# Side-chain swaps in a minibinder against a bacterial TM2 domain-containing protein

The target was a bacterial TM2 domain-containing protein.

Target sequence: MDSNLLLSTYGKYFPEERFADVKTILESMSEDKQAALAMAGFKDPTITLIISLLGGGLGIDRFYIGDTGLGVAKLLTCGGLGIWSIIDWFLIMGAVREKNFQKLLALA

Starting binder: GPEREAAKFFVRLLRFHHEIELLVDRALAEYLEESGEMPLFAAAVRRNIEMGERALALVKRAERELQ

Every structure and binding outcome here came from a computed prediction, and none was measured.

## Round 1: Leu13 to Val and Asp25 to Asn

On the binder's first helix, Leu13 lay against target Ile86 and Trp89, and Asp25 against target Leu58. Relative to the template (the best design so far, here the starting one), these swaps made a poorer predicted binder and were dropped.

Asn25 still met target Leu58, but Val13 reached only target Trp89, and binder Glu21 stopped packing against target Gly55 and Gly57. Losing the Ile86 contact may have mattered, though neither swap was tested alone.

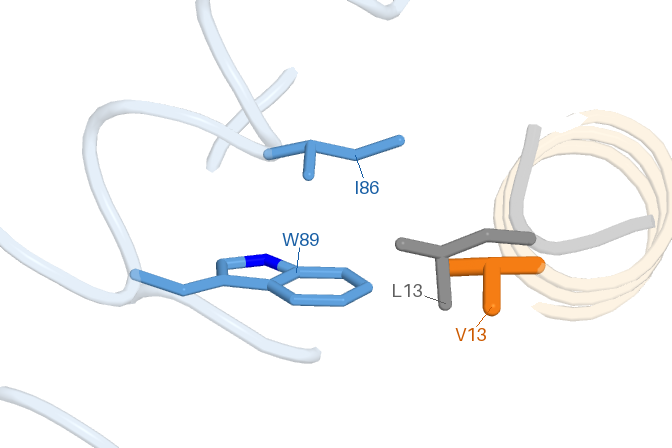
Leu13 to Val beside target Ile86 and Trp89, with the old side chain gray, the new one orange and target residues blue. Each close-up shows one of several predicted models, with close polar atoms joined by dashes; the text follows the consensus of the predictions, so the two can differ.

## Round 2: Met51 to Phe

Met51, on the binder's second helix, rested on target loop residue Cys78. The Phe variant was predicted to bind far less strongly, so Met stayed.

No reliable complex emerged. Perhaps a rigid ring could not follow the loop as flexible methionine did.

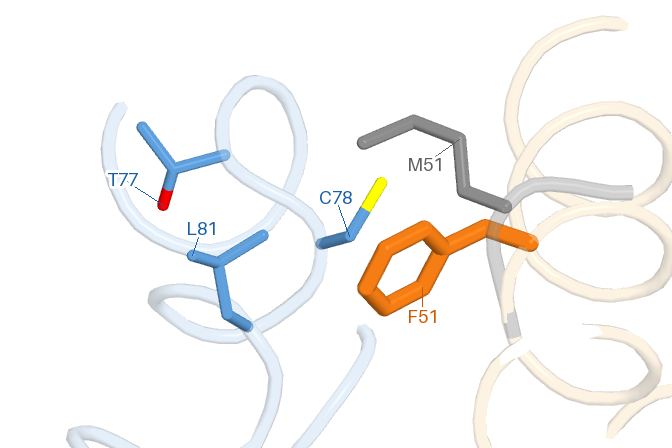
Met51 to Phe near target Thr77, Cys78 and Leu81.

## Round 3: Asp25 to Ala

Binder Asp25 held a carboxylate against target Leu58. In the modelled complex, Ala was an affinity-enhancing change, and it entered the template.

Ala25 kept that contact, probably without the cost of stripping water from a charge. Binder Glu21 gained hydrogen bonds to the target backbone at Gly55 and Gly56, and binder His18 settled against target Leu81. Some contacts lapsed, including binder Arg47's hydrogen bond to the backbone of target Leu76.

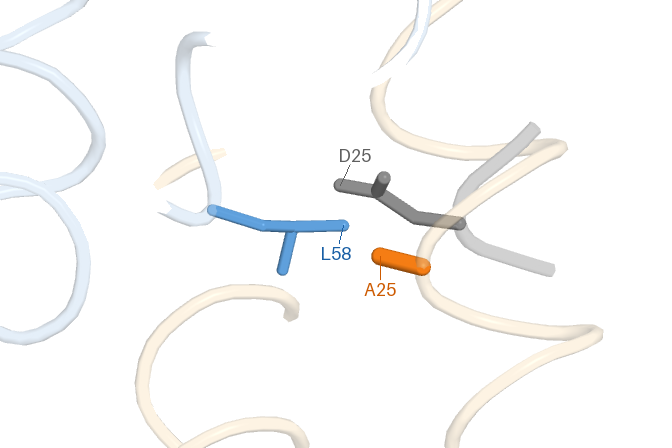
Asp25 to Ala beside target Leu58.

## Round 4: Leu14 to Glu and Met51 to Ile

Binder Leu14, on the first helix, touched target Gly82, while Met51 covered target Thr77 and Cys78. The pair made the predicted interaction much weaker than the template's and was discarded.

Glu14 met target Gly82 and Ile86, Ile51 retained only target Cys78, and binder Glu21 let go of target Gly55. A charge on a nonpolar patch, a branched residue with less reach, or both could have been responsible.

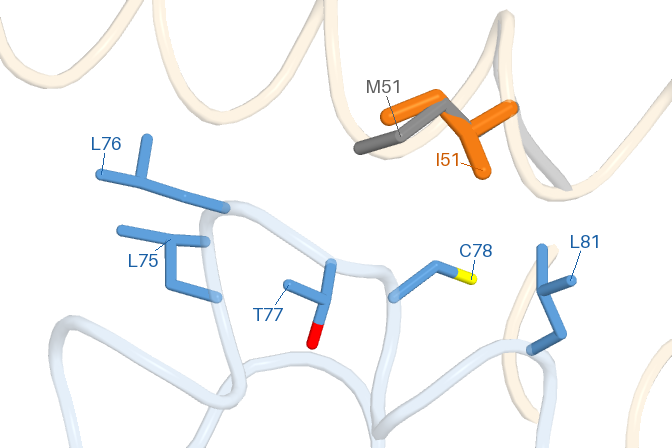
Met51 to Ile near target Thr77 and Cys78.

## Round 5: Glu21 to Tyr

From the binder's first helix, Glu21 hydrogen-bonded to the backbone of target Gly55, Gly56 and Gly57. Tyr made the design a poorer predicted binder than the template and was not kept.

The ring lay against target Gly57, Leu58 and Cys78 without those bonds, and binder His18 lost its hold on target Leu81. A bulky aromatic probably suited this exposed backbone poorly and shifted the neighboring contacts.

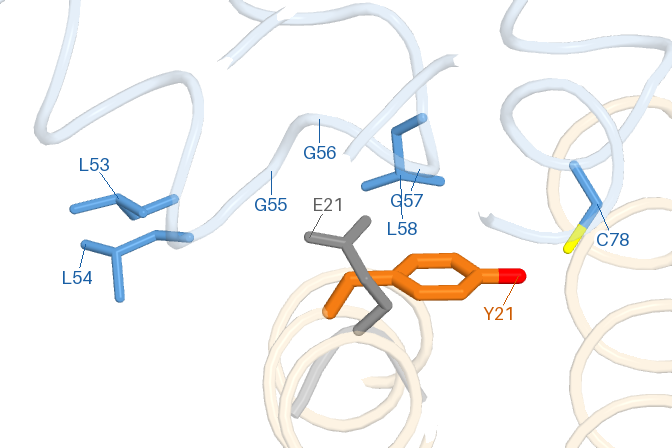
Glu21 to Tyr near target Gly55 through Leu58 and Cys78.

## Round 6: Ala25 to Arg

Binder Ala25 presented its methyl group to target Leu58. The Arg variant was expected to bind much less strongly, and Ala remained.

Arg25 still touched that leucine, while binder Glu21 picked up target Leu54 and lost its hydrogen bond to target Gly55. Together with the Asp result, this suggested that the hydrophobic spot disfavored either charge, although arginine's size may also have hurt.

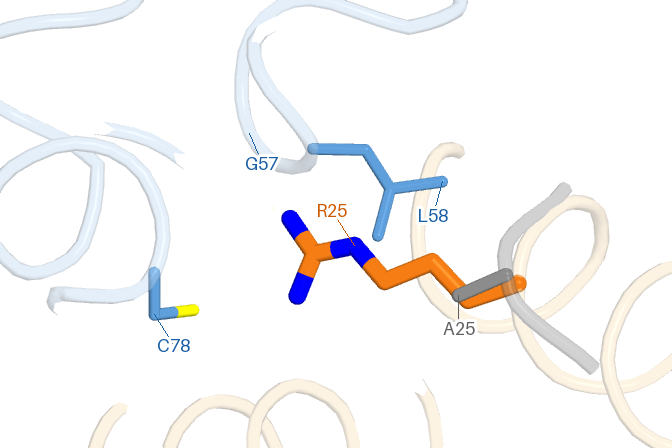
Ala25 to Arg near target Gly57, Leu58 and Cys78.

## Round 7: His18 to Val and Asn48 to Leu

His18, on the binder's first helix, hydrogen-bonded to the backbone of target Leu81. Asn48, on the second, bonded to the target backbone at Gly57 and Leu75 while nestling among target Leu58, Leu75 and Cys78. The double swap was computed to be a strongly affinity-reducing change and was rejected.

The variant could not be placed with confidence. Neither new side chain could form hydrogen bonds, a plausible cause, but their effects could not be separated.

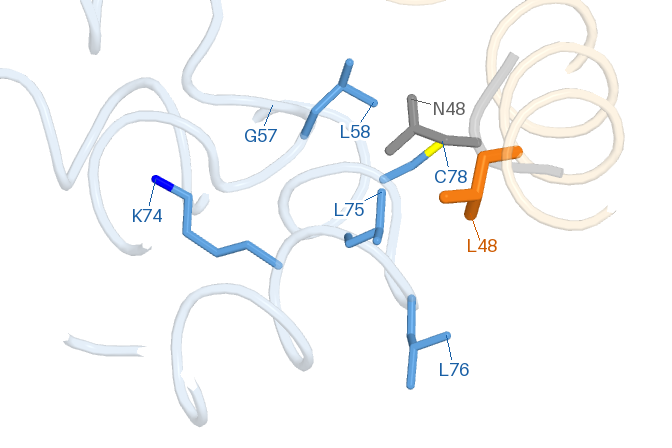
Asn48 to Leu among target Gly57, Leu58, Leu75 and Cys78.

## Round 8: Glu21 to Leu

Binder Glu21 still engaged the target backbone from Gly55 to Gly57. Relative to the template, Leu made the modelled interaction weaker, so it was dropped.

Leu21 touched target Gly57 and Leu58 but offered no hydrogen bonds. As with Tyr, a large, mostly nonpolar side chain may have covered polar backbone without satisfying it.

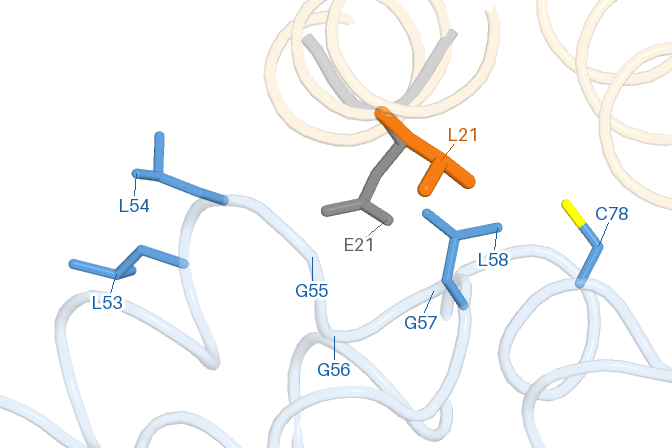
Glu21 to Leu near target Gly55 through Leu58.

## Round 9: Leu13 to Arg

Binder Leu13 sat on the patch formed by target Ile86 and Trp89. Arg produced a far poorer predicted binder, leaving the template unchanged.

There was no trustworthy pose to inspect, but a long, charged side chain was probably a poor match for that hydrophobic surface.

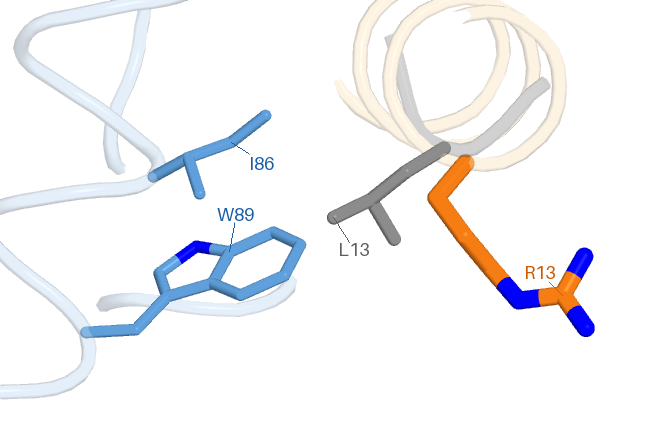
Leu13 to Arg, overlaid on the template's pose, beside target Ile86 and Trp89.

## Round 10: His18 to Asn and Asn48 to Glu

Binder His18 bonded to the target backbone at Leu81, and binder Asn48 did so at Gly57 and Leu75. This variant was predicted to bind far less strongly and was set aside.

Its placement was uncertain. Polarity alone apparently did not suffice: Asn18 may have lacked histidine's reach, and a charged Glu48 could not donate hydrogen bonds as the amide could.

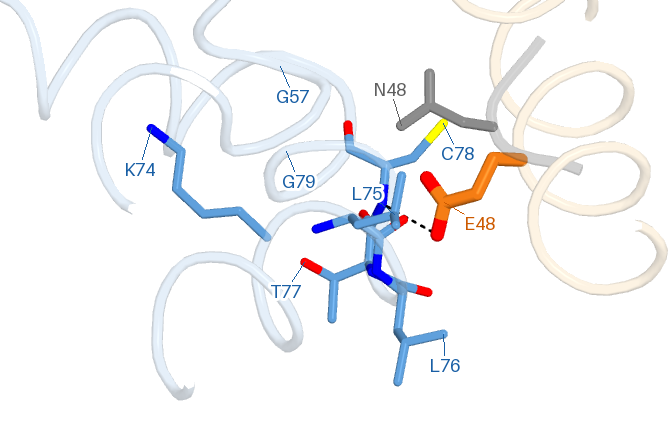
Asn48 to Glu near target Gly57, Leu75 and Cys78.

## Round 11: Ala25 to Lys and Asn48 to Asp

Binder Ala25 and Asn48 both touched target Leu58, with Asn48 also bridging target Gly57 and Leu75. The combination was a sharply affinity-reducing change in the prediction and was not adopted.

No dependable binding geometry came out. Either new charge could have been costly beside the target leucine, and Asp lacked the amide's donor group.

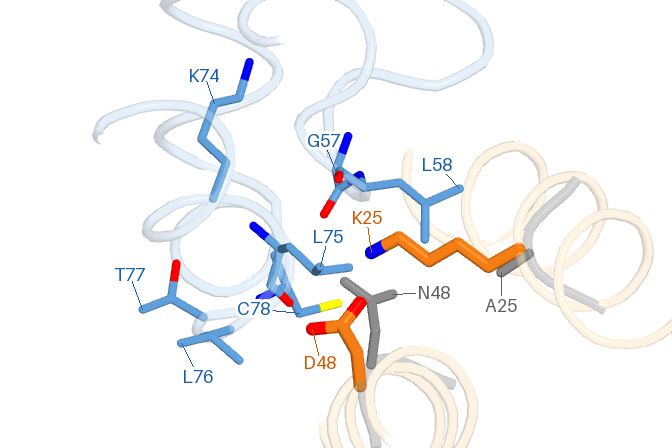
Asn48 to Asp and Ala25 to Lys, overlaid on the template's pose, near target Gly57, Leu58 and Leu75.

## Round 12: His17 to Arg and Ala44 to Arg

His17, on the binder's first helix, fitted among target Gly82, Ser85, Ile86 and Trp89. Ala44, on the second, met target Leu75. The arginines made the computed interaction much weaker, and the template stood.

The complex was too uncertain to read. Crowding or partly buried charge at either site was a reasonable guess.

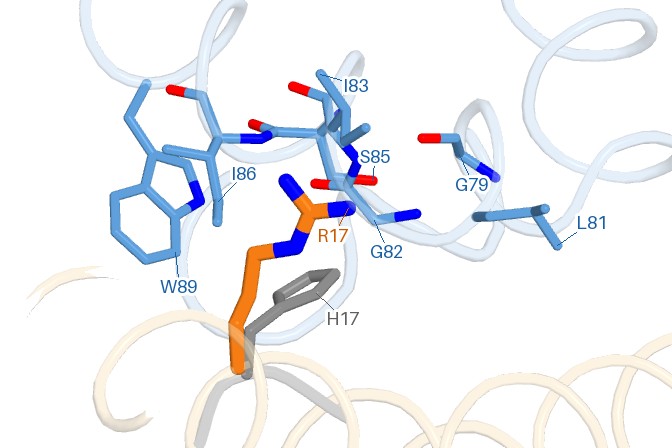
His17 to Arg, overlaid on the template's pose, among target Gly82, Ser85, Ile86 and Trp89.

## Round 13: Glu21 to Ser and Leu23 to Val

Binder Glu21 bonded to target Gly55 through Gly57, whereas Leu23, on the same helix, had no consistent target contact. Relative to the template, the swaps made a better predicted binder, and both were carried forward.

Ser21 only grazed target Leu54, Gly57 and Leu58, and Val23 stayed off the interface, so the contacts did not explain the gain. Glutamate's hydrogen bonds were evidently dispensable here. A small polar residue may have been easier to accommodate, but Val23 could also have contributed.

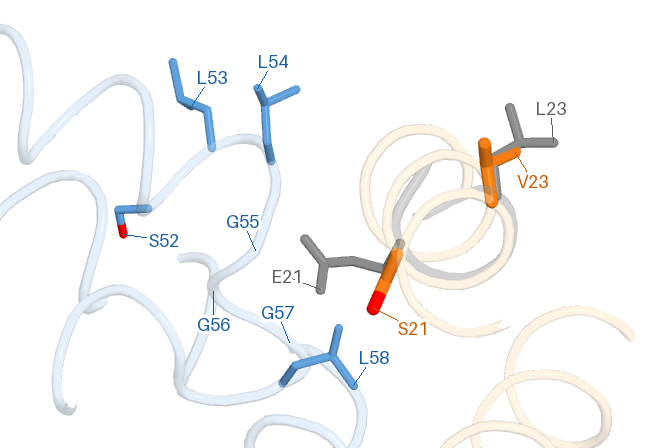
Glu21 to Ser and Leu23 to Val, with target Ser52 through Leu58.

## Round 14: Arg12 to Glu and Asn48 to Asp

Arg12, on the binder's first helix, made no lasting target contact, while Asn48 still linked target Gly57 and Leu75. The variant was expected to bind much less strongly than the new template and was discarded.

Glu12 also stayed clear. Asp48 touched target Leu75 and Cys78 but lost the backbone hydrogen bonds and target Leu58, and binder His17, His18 and Val24 lost some packing. Since Asp nearly matches Asn in shape, the missing donor was the likeliest cause, although position 48 was never changed alone.

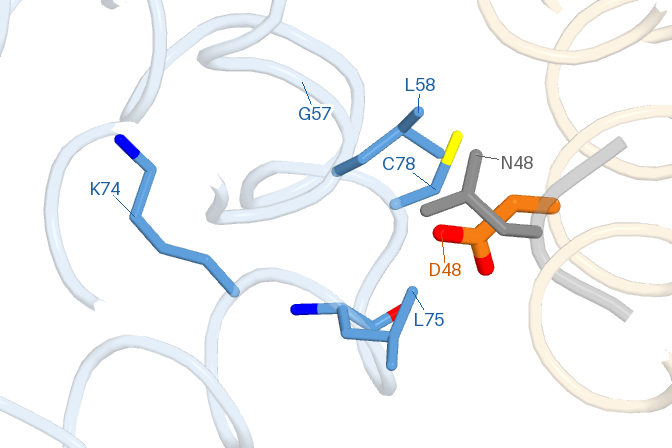
Asn48 to Asp among target Gly57, Leu58, Leu75 and Cys78.

## Round 15: Glu3 to Tyr

Glu3, near the binder's N terminus, had no regular partner on the target. In the modelled complex, Tyr was a roughly affinity-neutral change and was not retained.

Tyr3 found no partner either, which probably explained the indifference.

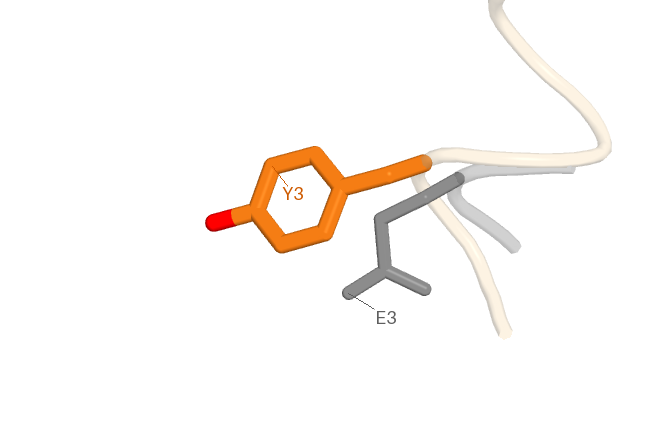
Glu3 to Tyr, with no target residue close enough to draw.

## Round 16: Leu13 to Val and Leu14 to Met

Binder Leu13 contacted target Ile86 and Trp89, and binder Leu14 contacted target Gly82 and Ile86. The swaps made the predicted interaction neither appreciably stronger nor weaker, so the template kept its leucines.

Unlike in round 1, Val13 held on to both partners, while Met14 kept leucine's and added target Ile83. This patch seemed to tolerate hydrophobic replacements that kept it covered.

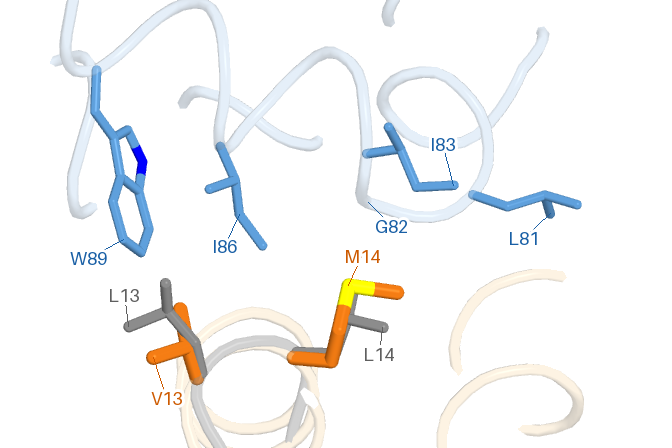
Leu14 to Met and Leu13 to Val near target Gly82, Ile83, Ile86 and Trp89.

## The resulting design and what the target wanted

The best design carried Asp25 to Ala, Glu21 to Ser and Leu23 to Val. It had a confidently modelled interface and was predicted to bind far better than the start.

Final binder: GPEREAAKFFVRLLRFHHEISLVVARALAEYLEESGEMPLFAAAVRRNIEMGERALALVKRAERELQ

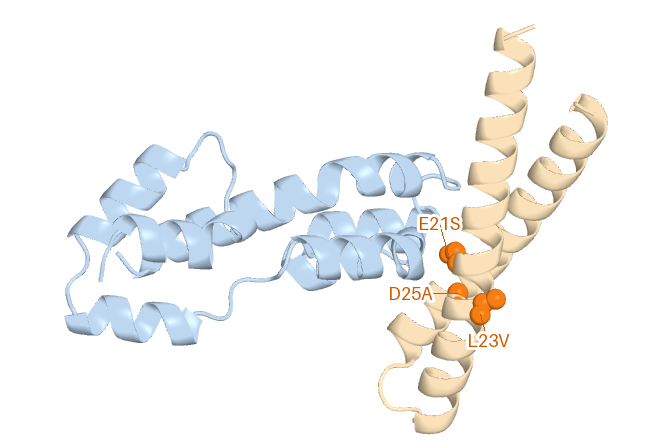
The whole final complex, with the target pale blue, the binder pale orange and side chains that differ from the start as orange spheres.

The predictions favored hydrophobic side chains at binder positions 13 and 14, alongside Phe16 and His17, over the target surface around Gly82, Ile86 and Trp89. Further along, binder Ile20, Val24 and a small, uncharged Ala25 covered the patch of target Leu54 and Leu58. On the second helix, Phe41 and Ala44 met target Leu75, and flexible Met51 lay along target Thr77 and Cys78.

At the target's exposed backbone, the predictions favored keeping binder His18 and Asn48 as hydrogen-bond partners and placing a small polar Ser at 21, though all of that evidence came from paired swaps. They disfavored charge at 13 and 25, large hydrophobic residues at 21 and Phe at 51. Less certainly, they also argued against Glu at 14, Arg at 17 or 44, and giving up the amide at 48.